# Shaping a nanobody against trigger factor

Our target is the FKBP-type PPIase domain of trigger factor from Gluconobacter oxydans.

Target sequence: GDVLCVDFVGKLDGTPFDGGTADDVNVEIGGEGFIPGFAEQMEGMKAGEERVINVTFPADYQAEELAGKAVTFDIKAKSLKKAVDP

Starting nanobody, numbered sequentially rather than by an antibody scheme: QLQLQESGPGLVKPSETLSLTCTVSGGSVSEKGYYWGWIRQPPGKGLEWIGHISHRGNTYYEPSLENRVTISVDTSKNQFSLKLSSVTAADTAVYYCARLAVLRTGDHRGQGTLVTVSS

Folding the sequences together gives this model.
């Protein structure tokens, strides 16, 4: 449905991990393609809102240093694009 | 659209260094949120992760390979590379370069290049 444009900082044990920080990422609420728990925890966010979410990487995740790890993401929603029929 | 293309010799002698380059187009090796990595598939076996490098230059390598592997990035050419030293026949495989979006499922791979280690 709706698409949030977010900045985020991923942290493992309170320390930012490489690859877990990005700016201007479009996240479709209700969409697929992100690790479980990431997009769905942003439901209801408004532009300007900040949220901390808790996500666990899948146990079979390709980057073994992250596989099965519980991490947090500091999310900052910058804009919300309403769902527009393609 | 992101494209990844492997290049390098298809035949390497035992004890020498396997060296491959991945050229990236439709994207940048400097972008946050991605790892740039190498995967291989030995004949008759599944895919084996070799390692990856982040946009900040931090590397993560498969522990059994880490003393033989170097992955590096050349941002001026928008390329990243693999060097695997002291190769044996066990290193014969199809090698793929890949981009992993850290928060997404799956990866984006090149088409692969066979490297044979043989006298």
């Amino acid at each position: 449905g709706d698409v949030l444009c977010v900045d985020f900082v991923g942290k493992l044990d309170g320390t930012p991990f490489d690859g877990g920080t990005a700016d201007d990422v479009n996240v479709e609420i209700g969409g697929e393609g992100f690790i479980p728990g990431f997009a769905e925890q942003m439901e209801g966010m408004k532009a300007g809102e900040e949220r901390v979410i808790n996500v666990t990487f899948p146990a079979d995740y390709q980057a073994e240093e992250l596989a099965g790890k519980a991490v947090t993401f500091d999310i900052k929603a910058k804009s919300l694009k309403k769902a527009v029929d393609p | 659209q992101l494209q990844l293309q492997e290049s390098g010799p298809g035949l390497v002698k035992p004890s020498e260094t396997l060296s491959l380059t991945c050229t990236v187009s439709g994207g940048s090796v400097s972008e946050k949120g991605y790892y740039w990595g190498w995967i291989r598939q030995p004949p008759g076996k599944g895919l084996e992760w070799i390692g990856h490098i982040s946009h900040r230059g931090n590397t993560y390598y498969e522990p059994s390979l880490e003393n033989r592997v170097t992955i590096s990035v050349d941002t001026s050419k928008n390329q990243f590379s693999l060097k695997l030293s002291s190769v044996t026949a066990a290193d014969t495989a199809v090698y793929y370069c890949a981009r992993l979006a850290v928060l997404r499922t799956g990866d984006h791979r090149g088409q692969g290049t066979l490297v044979t280690v043989s006298s």

Every structure and binding change we discuss is a computed prediction, not a measurement.

## 1. Tyr35Trp/Leu100Arg

We begin with binder Tyr35, in CDR1, which hydrogen-bonds to the backbone of target Asp18 and rests against Asp18, Ala63 and Leu66. Binder Leu100, in CDR3, touches target Gln62. Following Tyr35Trp/Leu100Arg, predicted affinity decreases relative to the start. No reliable binding pose emerges, and we cannot tell which mutation is responsible.

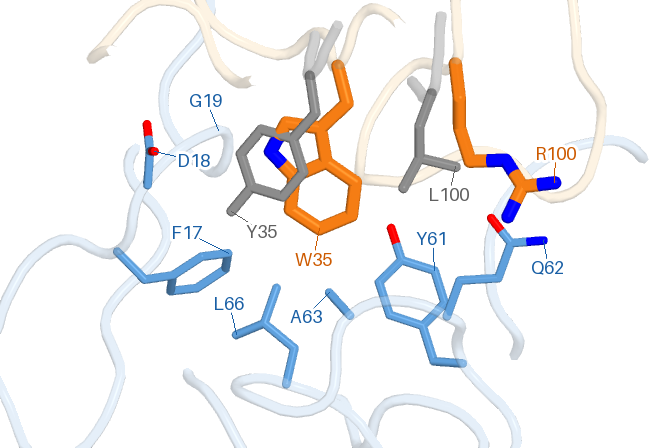
Tyr35Trp/Leu100Arg near target Asp18, Gln62 and Leu66, with old side chains gray, new ones orange and target residues blue. The close-ups each come from a single predicted structure, whose polar contacts are dashed; the text goes by what most predictions agree on, which may be fewer bonds.

## 2. Lys32Tyr

Binder Lys32, in CDR1, forms a salt bridge with target Asp23. The Lys32Tyr variant seems, in the prediction, to bind less strongly than the start. Its placement is uncertain, but a neutral tyrosine cannot keep that charge pair, which may explain the loss.

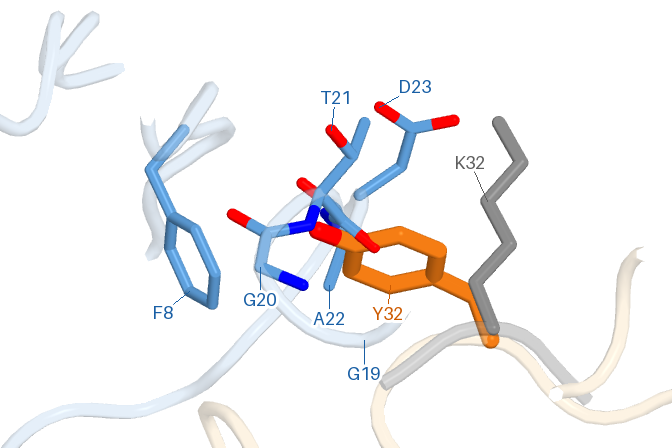
Lys32Tyr, laid onto the earlier design's pose, near target Ala22 and Asp23.

## 3. Val102Ile/Gly106Arg

In CDR3, Val102 lies against target Gly19 and Phe57, its backbone hydrogen-bonded to Tyr61, while binder Gly106 grazes target Gln62. Once Val102Ile/Gly106Arg is introduced, the modelled interaction weakens. We get no trustworthy pose. Both mutations add bulk, so either might crowd the interface.

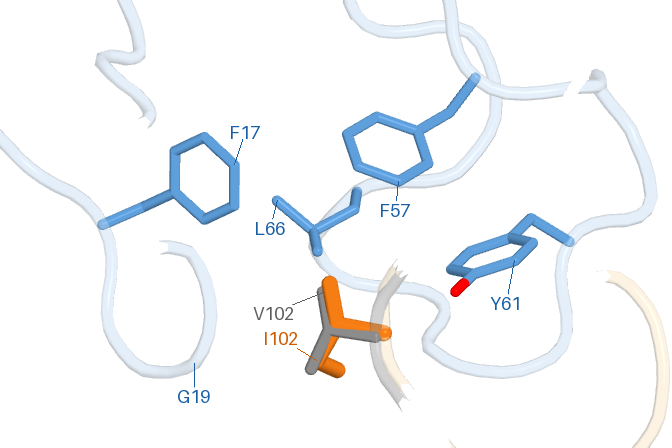
Val102Ile near target Gly19, Phe57 and Tyr61.

## 4. Arg56Ser/Leu103Ile

Now take Arg56, in CDR2, which forms a salt bridge with target Asp18. Leu103, in CDR3, sits among target Phe8, Phe34, Phe38, Phe57 and Phe73, and pairs its backbone with that of Ile35. Set Arg56Ser/Leu103Ile against the start, and the predicted advantage goes to the variant by a wide margin. We carry both mutations forward.

Ser56 hydrogen-bonds to target Asp18, and Ile103 keeps all of leucine's partners except Phe57. Elsewhere, binder Gly33 gains a backbone hydrogen bond with target Thr21 and binder Val102 reaches target Phe17, although the Lys32 salt bridge is lost. The loops may be seating better, but this design alone cannot divide the credit.

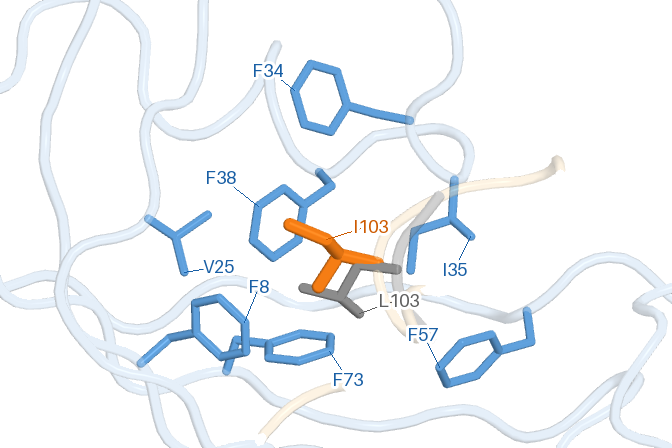
Leu103Ile among target Phe8, Phe34, Phe38, Phe57 and Phe73.

## 5. Ala101Asp/Thr105Asp

In CDR3, Ala101 only brushes target Tyr61, whereas Thr105 makes two hydrogen bonds to the backbone of target Gly33 and touches Ile35. Following Ala101Asp/Thr105Asp, computed affinity falls below that of the best design so far. Asp101 remains peripheral, and Asp105 finds no stable partner. Negative charge probably suits this largely nonpolar area poorly, though the two effects are entangled.

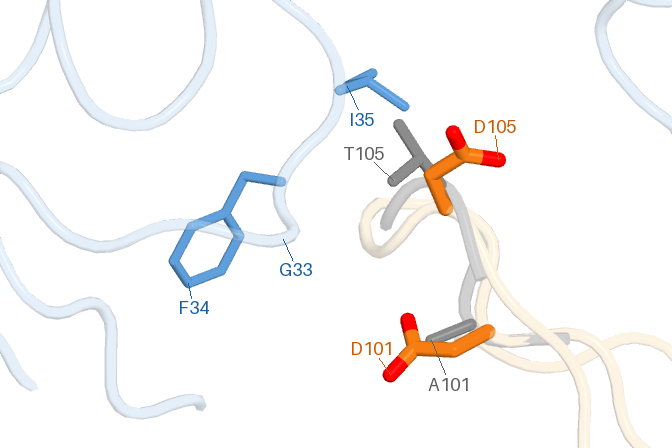
Ala101Asp/Thr105Asp with target Gly33, Phe34 and Ile35.

## 6. Val102Tyr

Back to binder Val102, now nestled against target Phe17, Gly19 and Phe57. The Val102Tyr variant is predicted to bind far less strongly than the best design so far. It cannot be placed with confidence, plausibly because a space that fits valine has no room for a phenol ring.

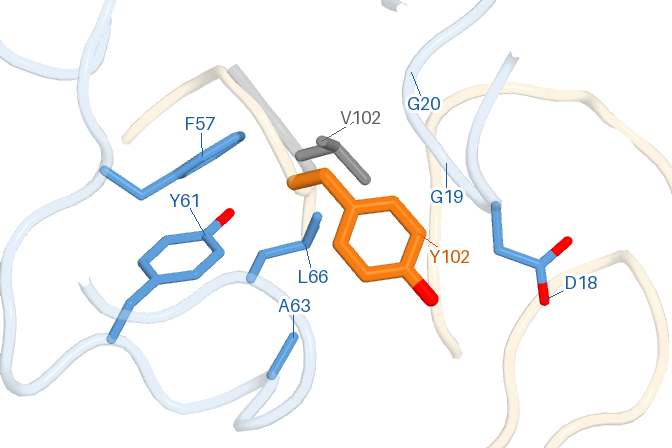
Val102Tyr near target Gly19, Phe57 and Tyr61.

## 7. Tyr35Lys

Binder Tyr35 covers target Asp18, Gly19, Ala63 and Leu66. Once Tyr35Lys is introduced, the predicted interaction weakens sharply, and no dependable pose remains. You might expect lysine to welcome a nearby aspartate, but a flexible, charged chain is probably a poor substitute for a flat packing surface.

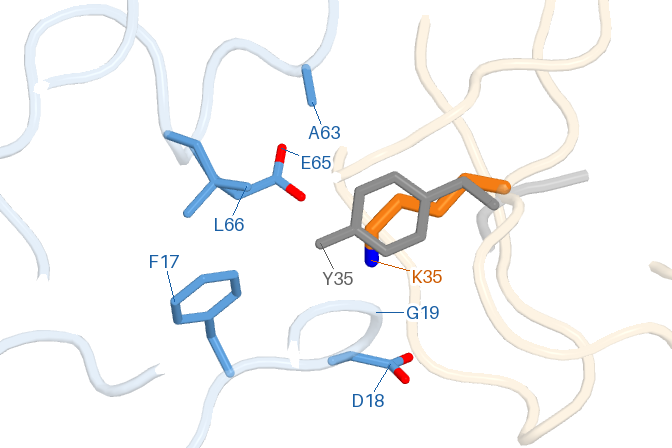
Tyr35Lys near target Asp18, Ala63 and Leu66.

## 8. Tyr60His

Tyr60, in CDR2, leans on target Glu65. Between Tyr60His and the best design so far, predicted binding favors the variant, so we keep His60. It leans on the same glutamate. A smaller polar ring may suit that acidic neighbor, but the contacts themselves do not explain the gain.

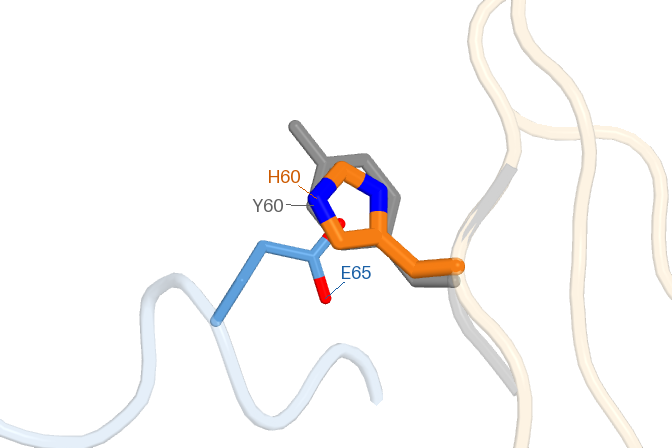
Tyr60His beside target Glu65.

## 9. Thr105Tyr

Binder Thr105 pairs its backbone with target Gly33 and rests on Ile35. Following Thr105Tyr, expected affinity drops far below that of the best design so far. Without a credible pose, we can only suspect that the large, rigid ring disrupts this close approach of the backbones.

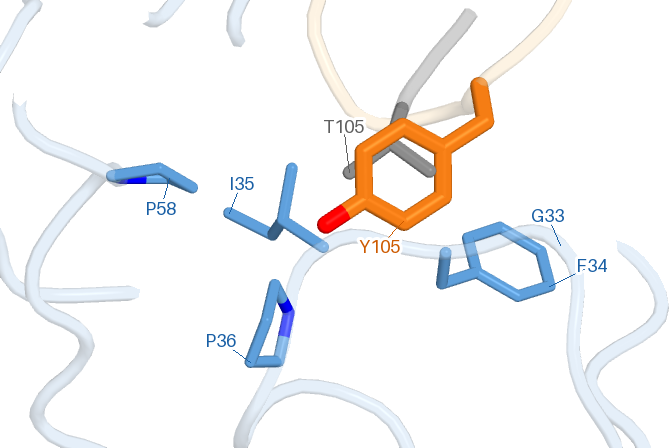
Thr105Tyr near target Gly33, Ile35 and Pro58.

## 10. Arg104Ile/Asp107Gln

In CDR3, Arg104 hydrogen-bonds to the backbone of target Glu32 and lies along Gly33 and Phe34. Binder Asp107 hydrogen-bonds to target Gln62. It seems from the prediction that Arg104Ile/Asp107Gln binds much less strongly than the best design so far. The pose is unresolved. Isoleucine lacks arginine's reach and hydrogen-bonding side chain, but the glutamine could also contribute.

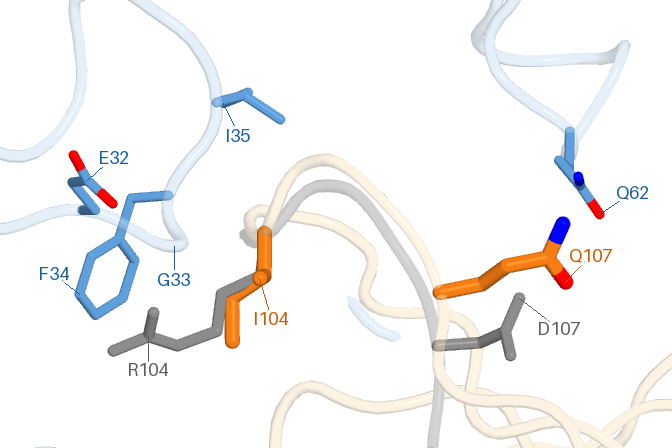
Arg104Ile/Asp107Gln near target Glu32, Phe34 and Gln62.

## 11. Ile103Leu

Binder Ile103 sits among target Phe8, Phe34, Phe38 and Phe73. Once Ile103Leu restores the original residue, the computed interaction weakens greatly. Leucine adds target Phe57, yet the backbone bond between binder Gly33 and target Thr21 disappears, as does some packing by binder Tyr35 and Leu100.

Notice that Ser56 is still present, so this design isolates position 103. Isoleucine branches closer to the backbone, and that shape may let the other loops settle. Touching more pocket residues need not mean a better fit.

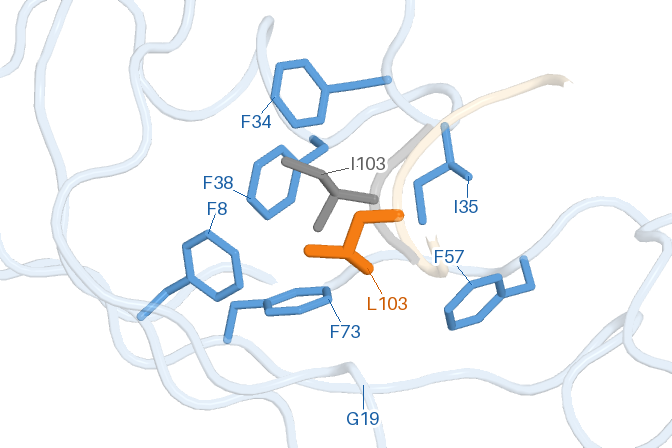
Ile103Leu among target Phe8, Phe34, Phe38, Phe57 and Phe73.

## 12. Thr105Asp

Here binder Thr105, which contacts target Gly33 and Ile35, becomes aspartate on its own. Compare Thr105Asp with the best design so far, and the variant is at a large predicted disadvantage. Its backbone bond survives, but packing on target Ile35 goes, and binder Arg104 loses its bond to target Glu32. Aspartate likely pays for shedding water here without gaining a positive partner on the target.

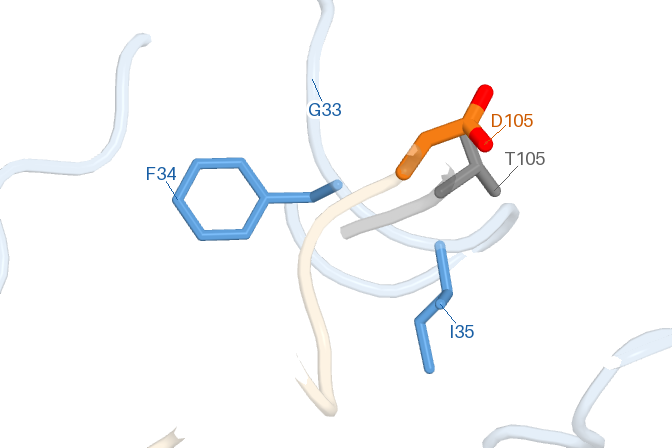
Thr105Asp near target Gly33, Phe34 and Ile35.

## 13. Asp107Tyr

Binder Asp107, you will recall, hydrogen-bonds to target Gln62. Following Asp107Tyr, predicted affinity increases over the best design so far, and we carry Tyr107 forward. The tyrosine packs against Gln62 instead. A broad ring may be worth more here than a hydrogen bond that water can readily replace.

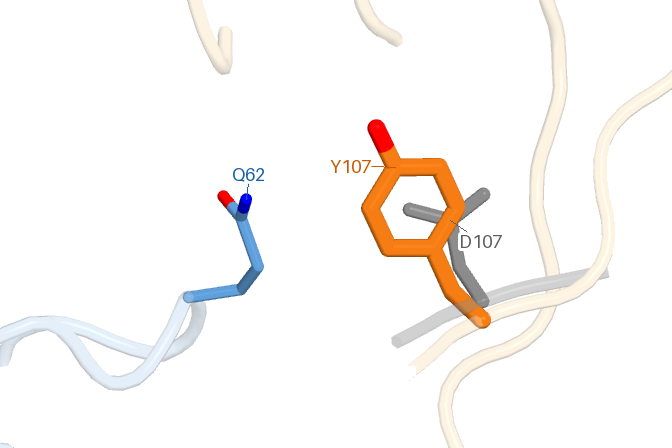
Asp107Tyr beside target Gln62.

## 14. Gly106Ala

Next door, binder Gly106 scarcely meets target Gly33. The Gly106Ala variant is modelled to bind about as strongly as the best design so far, so glycine stays. Alanine makes equally little contact, suggesting that its methyl has nothing to do. A new backbone hydrogen bond from binder Arg104 to target Tyr61 brings no evident benefit.

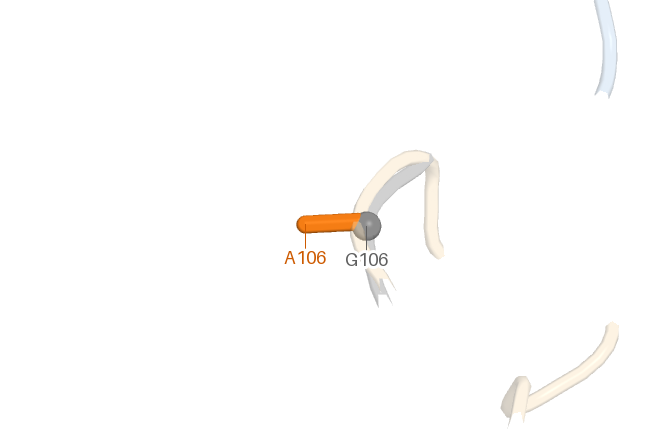
Gly106Ala, with no target residue close enough to be drawn.

## 15. Asn58Ser

Asn58, in CDR2, both touches and hydrogen-bonds to target Asp18. Once Asn58Ser is introduced, the predicted interaction persists essentially unaltered, and we retain asparagine. Serine keeps the packing but loses the bond, which may be dispensable because binder Ser54 and Ser56 also bond to that aspartate.

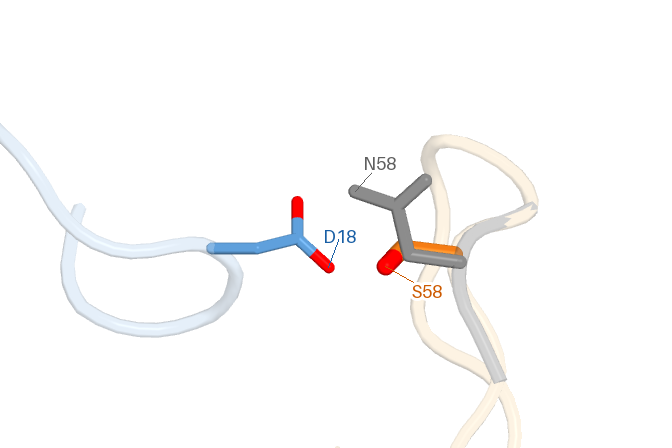
Asn58Ser beside target Asp18.

## 16. Thr105Leu

We return to binder Thr105, bonded to target Gly33 and resting on Ile35. Thr105Leu versus the best design so far is a tie in predicted binding, so threonine stays. Leucine preserves the backbone pairing and touches target Gly33, Phe34, Ile35 and Pro58. That wider packing may offset losing threonine's second hydrogen bond, without aspartate's charge or tyrosine's bulk.

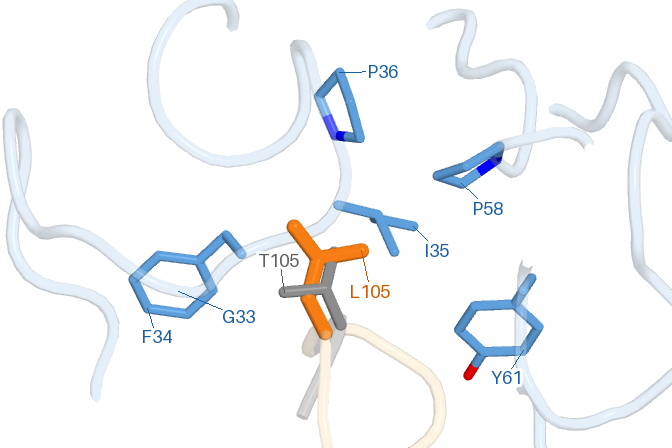
Thr105Leu near target Gly33, Phe34, Ile35 and Pro58.

## 17. Ser56His

Binder Ser56 hydrogen-bonds to target Asp18. Following Ser56His, computed affinity is maintained at about the level of the best design so far, and we keep serine. Histidine bonds to the same aspartate, so donors of quite different sizes apparently serve here.

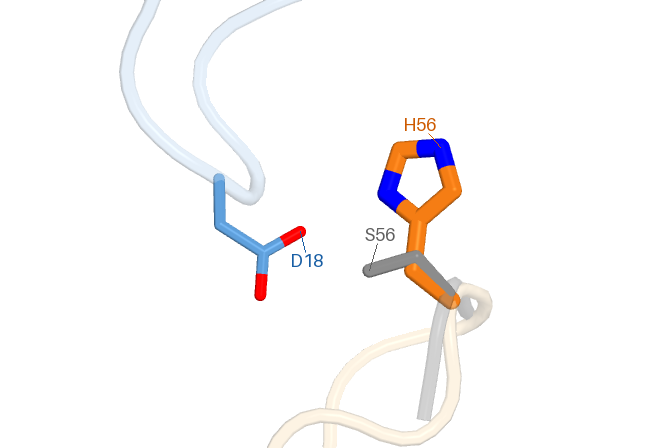
Ser56His beside target Asp18.

## 18. Tyr35Phe

Binder Tyr35 hydrogen-bonds to the backbone of target Asp18 while covering Asp18, Gly19, Ala63 and Leu66. The Tyr35Phe variant is predicted to bind about as strongly as the best design so far, which stays unchanged. Phenylalanine loses the bond and keeps all the packing. Remembering the lysine result, we can infer that the ring matters more than the hydroxyl.

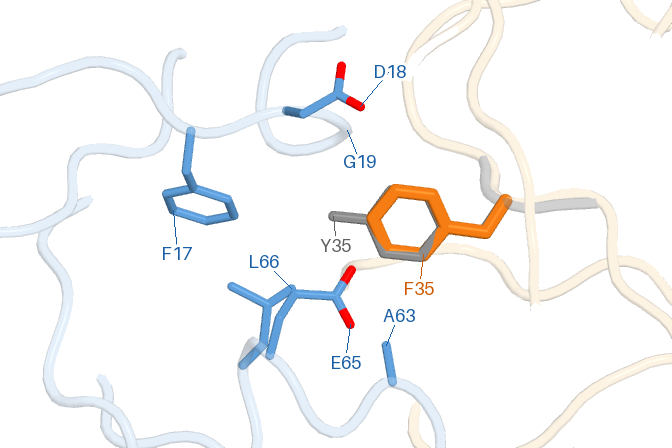
Tyr35Phe near target Asp18, Gly19, Ala63 and Leu66.

## 19. Ile103Leu/Tyr107Arg

Binder Ile103 occupies the target's phenylalanine pocket, and binder Tyr107 lies against target Gln62. Once Ile103Leu/Tyr107Arg is introduced, the modelled interaction weakens severely, and we keep neither mutation. Leu103 has the same partners as isoleucine, and Arg107 even adds a hydrogen bond to Gln62. But binder Gly33 again loses its bond with target Thr21. This echoes Ile103Leu alone, so leucine could account for the drop, leaving arginine's effect unknown.

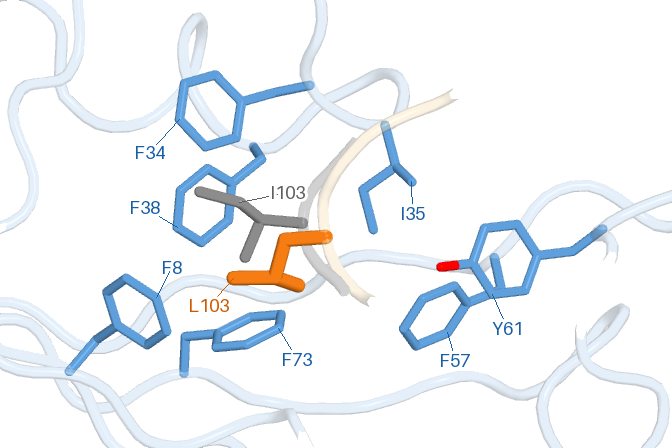
Ile103Leu among target Phe8, Phe34, Phe38 and Phe73.

## What this target wants from a binder

Our best design overall carries Arg56Ser/Tyr60His/Leu103Ile/Asp107Tyr. It is predicted to bind far better than the start, with a confidently modelled interface.

Final sequence: QLQLQESGPGLVKPSETLSLTCTVSGGSVSEKGYYWGWIRQPPGKGLEWIGHISHSGNTHYEPSLENRVTISVDTSKNQFSLKLSSVTAADTAVYYCARLAVIRTGYHRGQGTLVTVSS

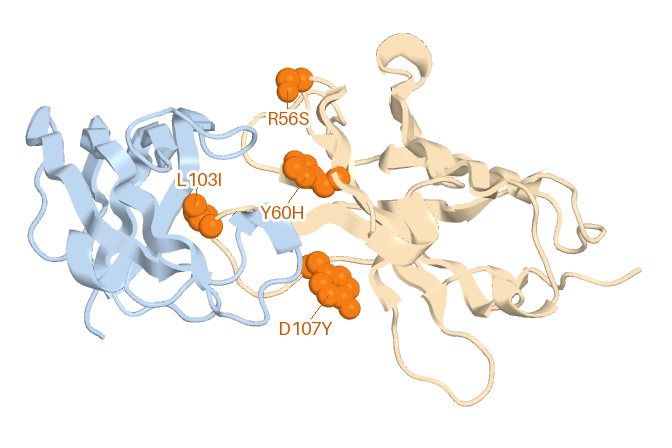
The whole final complex, with the target pale blue, the binder pale orange and side chains that differ from the start as orange spheres.

So what should you take away? The predictions favor a CDR3 closely fitted to the target's aromatic pocket, with isoleucine at 103 and a compact valine at 102. Backbone hydrogen bonds to target Gly33 and Ile35 hold the loop, with binder Arg104 alongside. Threonine or leucine suits binder position 105, and tyrosine beats aspartate at 107, against target Gln62.

In the other loops, they favor tyrosine or phenylalanine at 35, lysine at 32 near target Asp23, and histidine at 60 beside target Glu65. Binder positions 54, 56 and 58 surround target Asp18 with hydrogen-bond donors, with some freedom at 56 and 58.

The clearest things to avoid in the binder, by these predictions, are lysine at 35, tyrosine at 102, aspartate or tyrosine at 105 and, however conservative it looks, leucine at 103.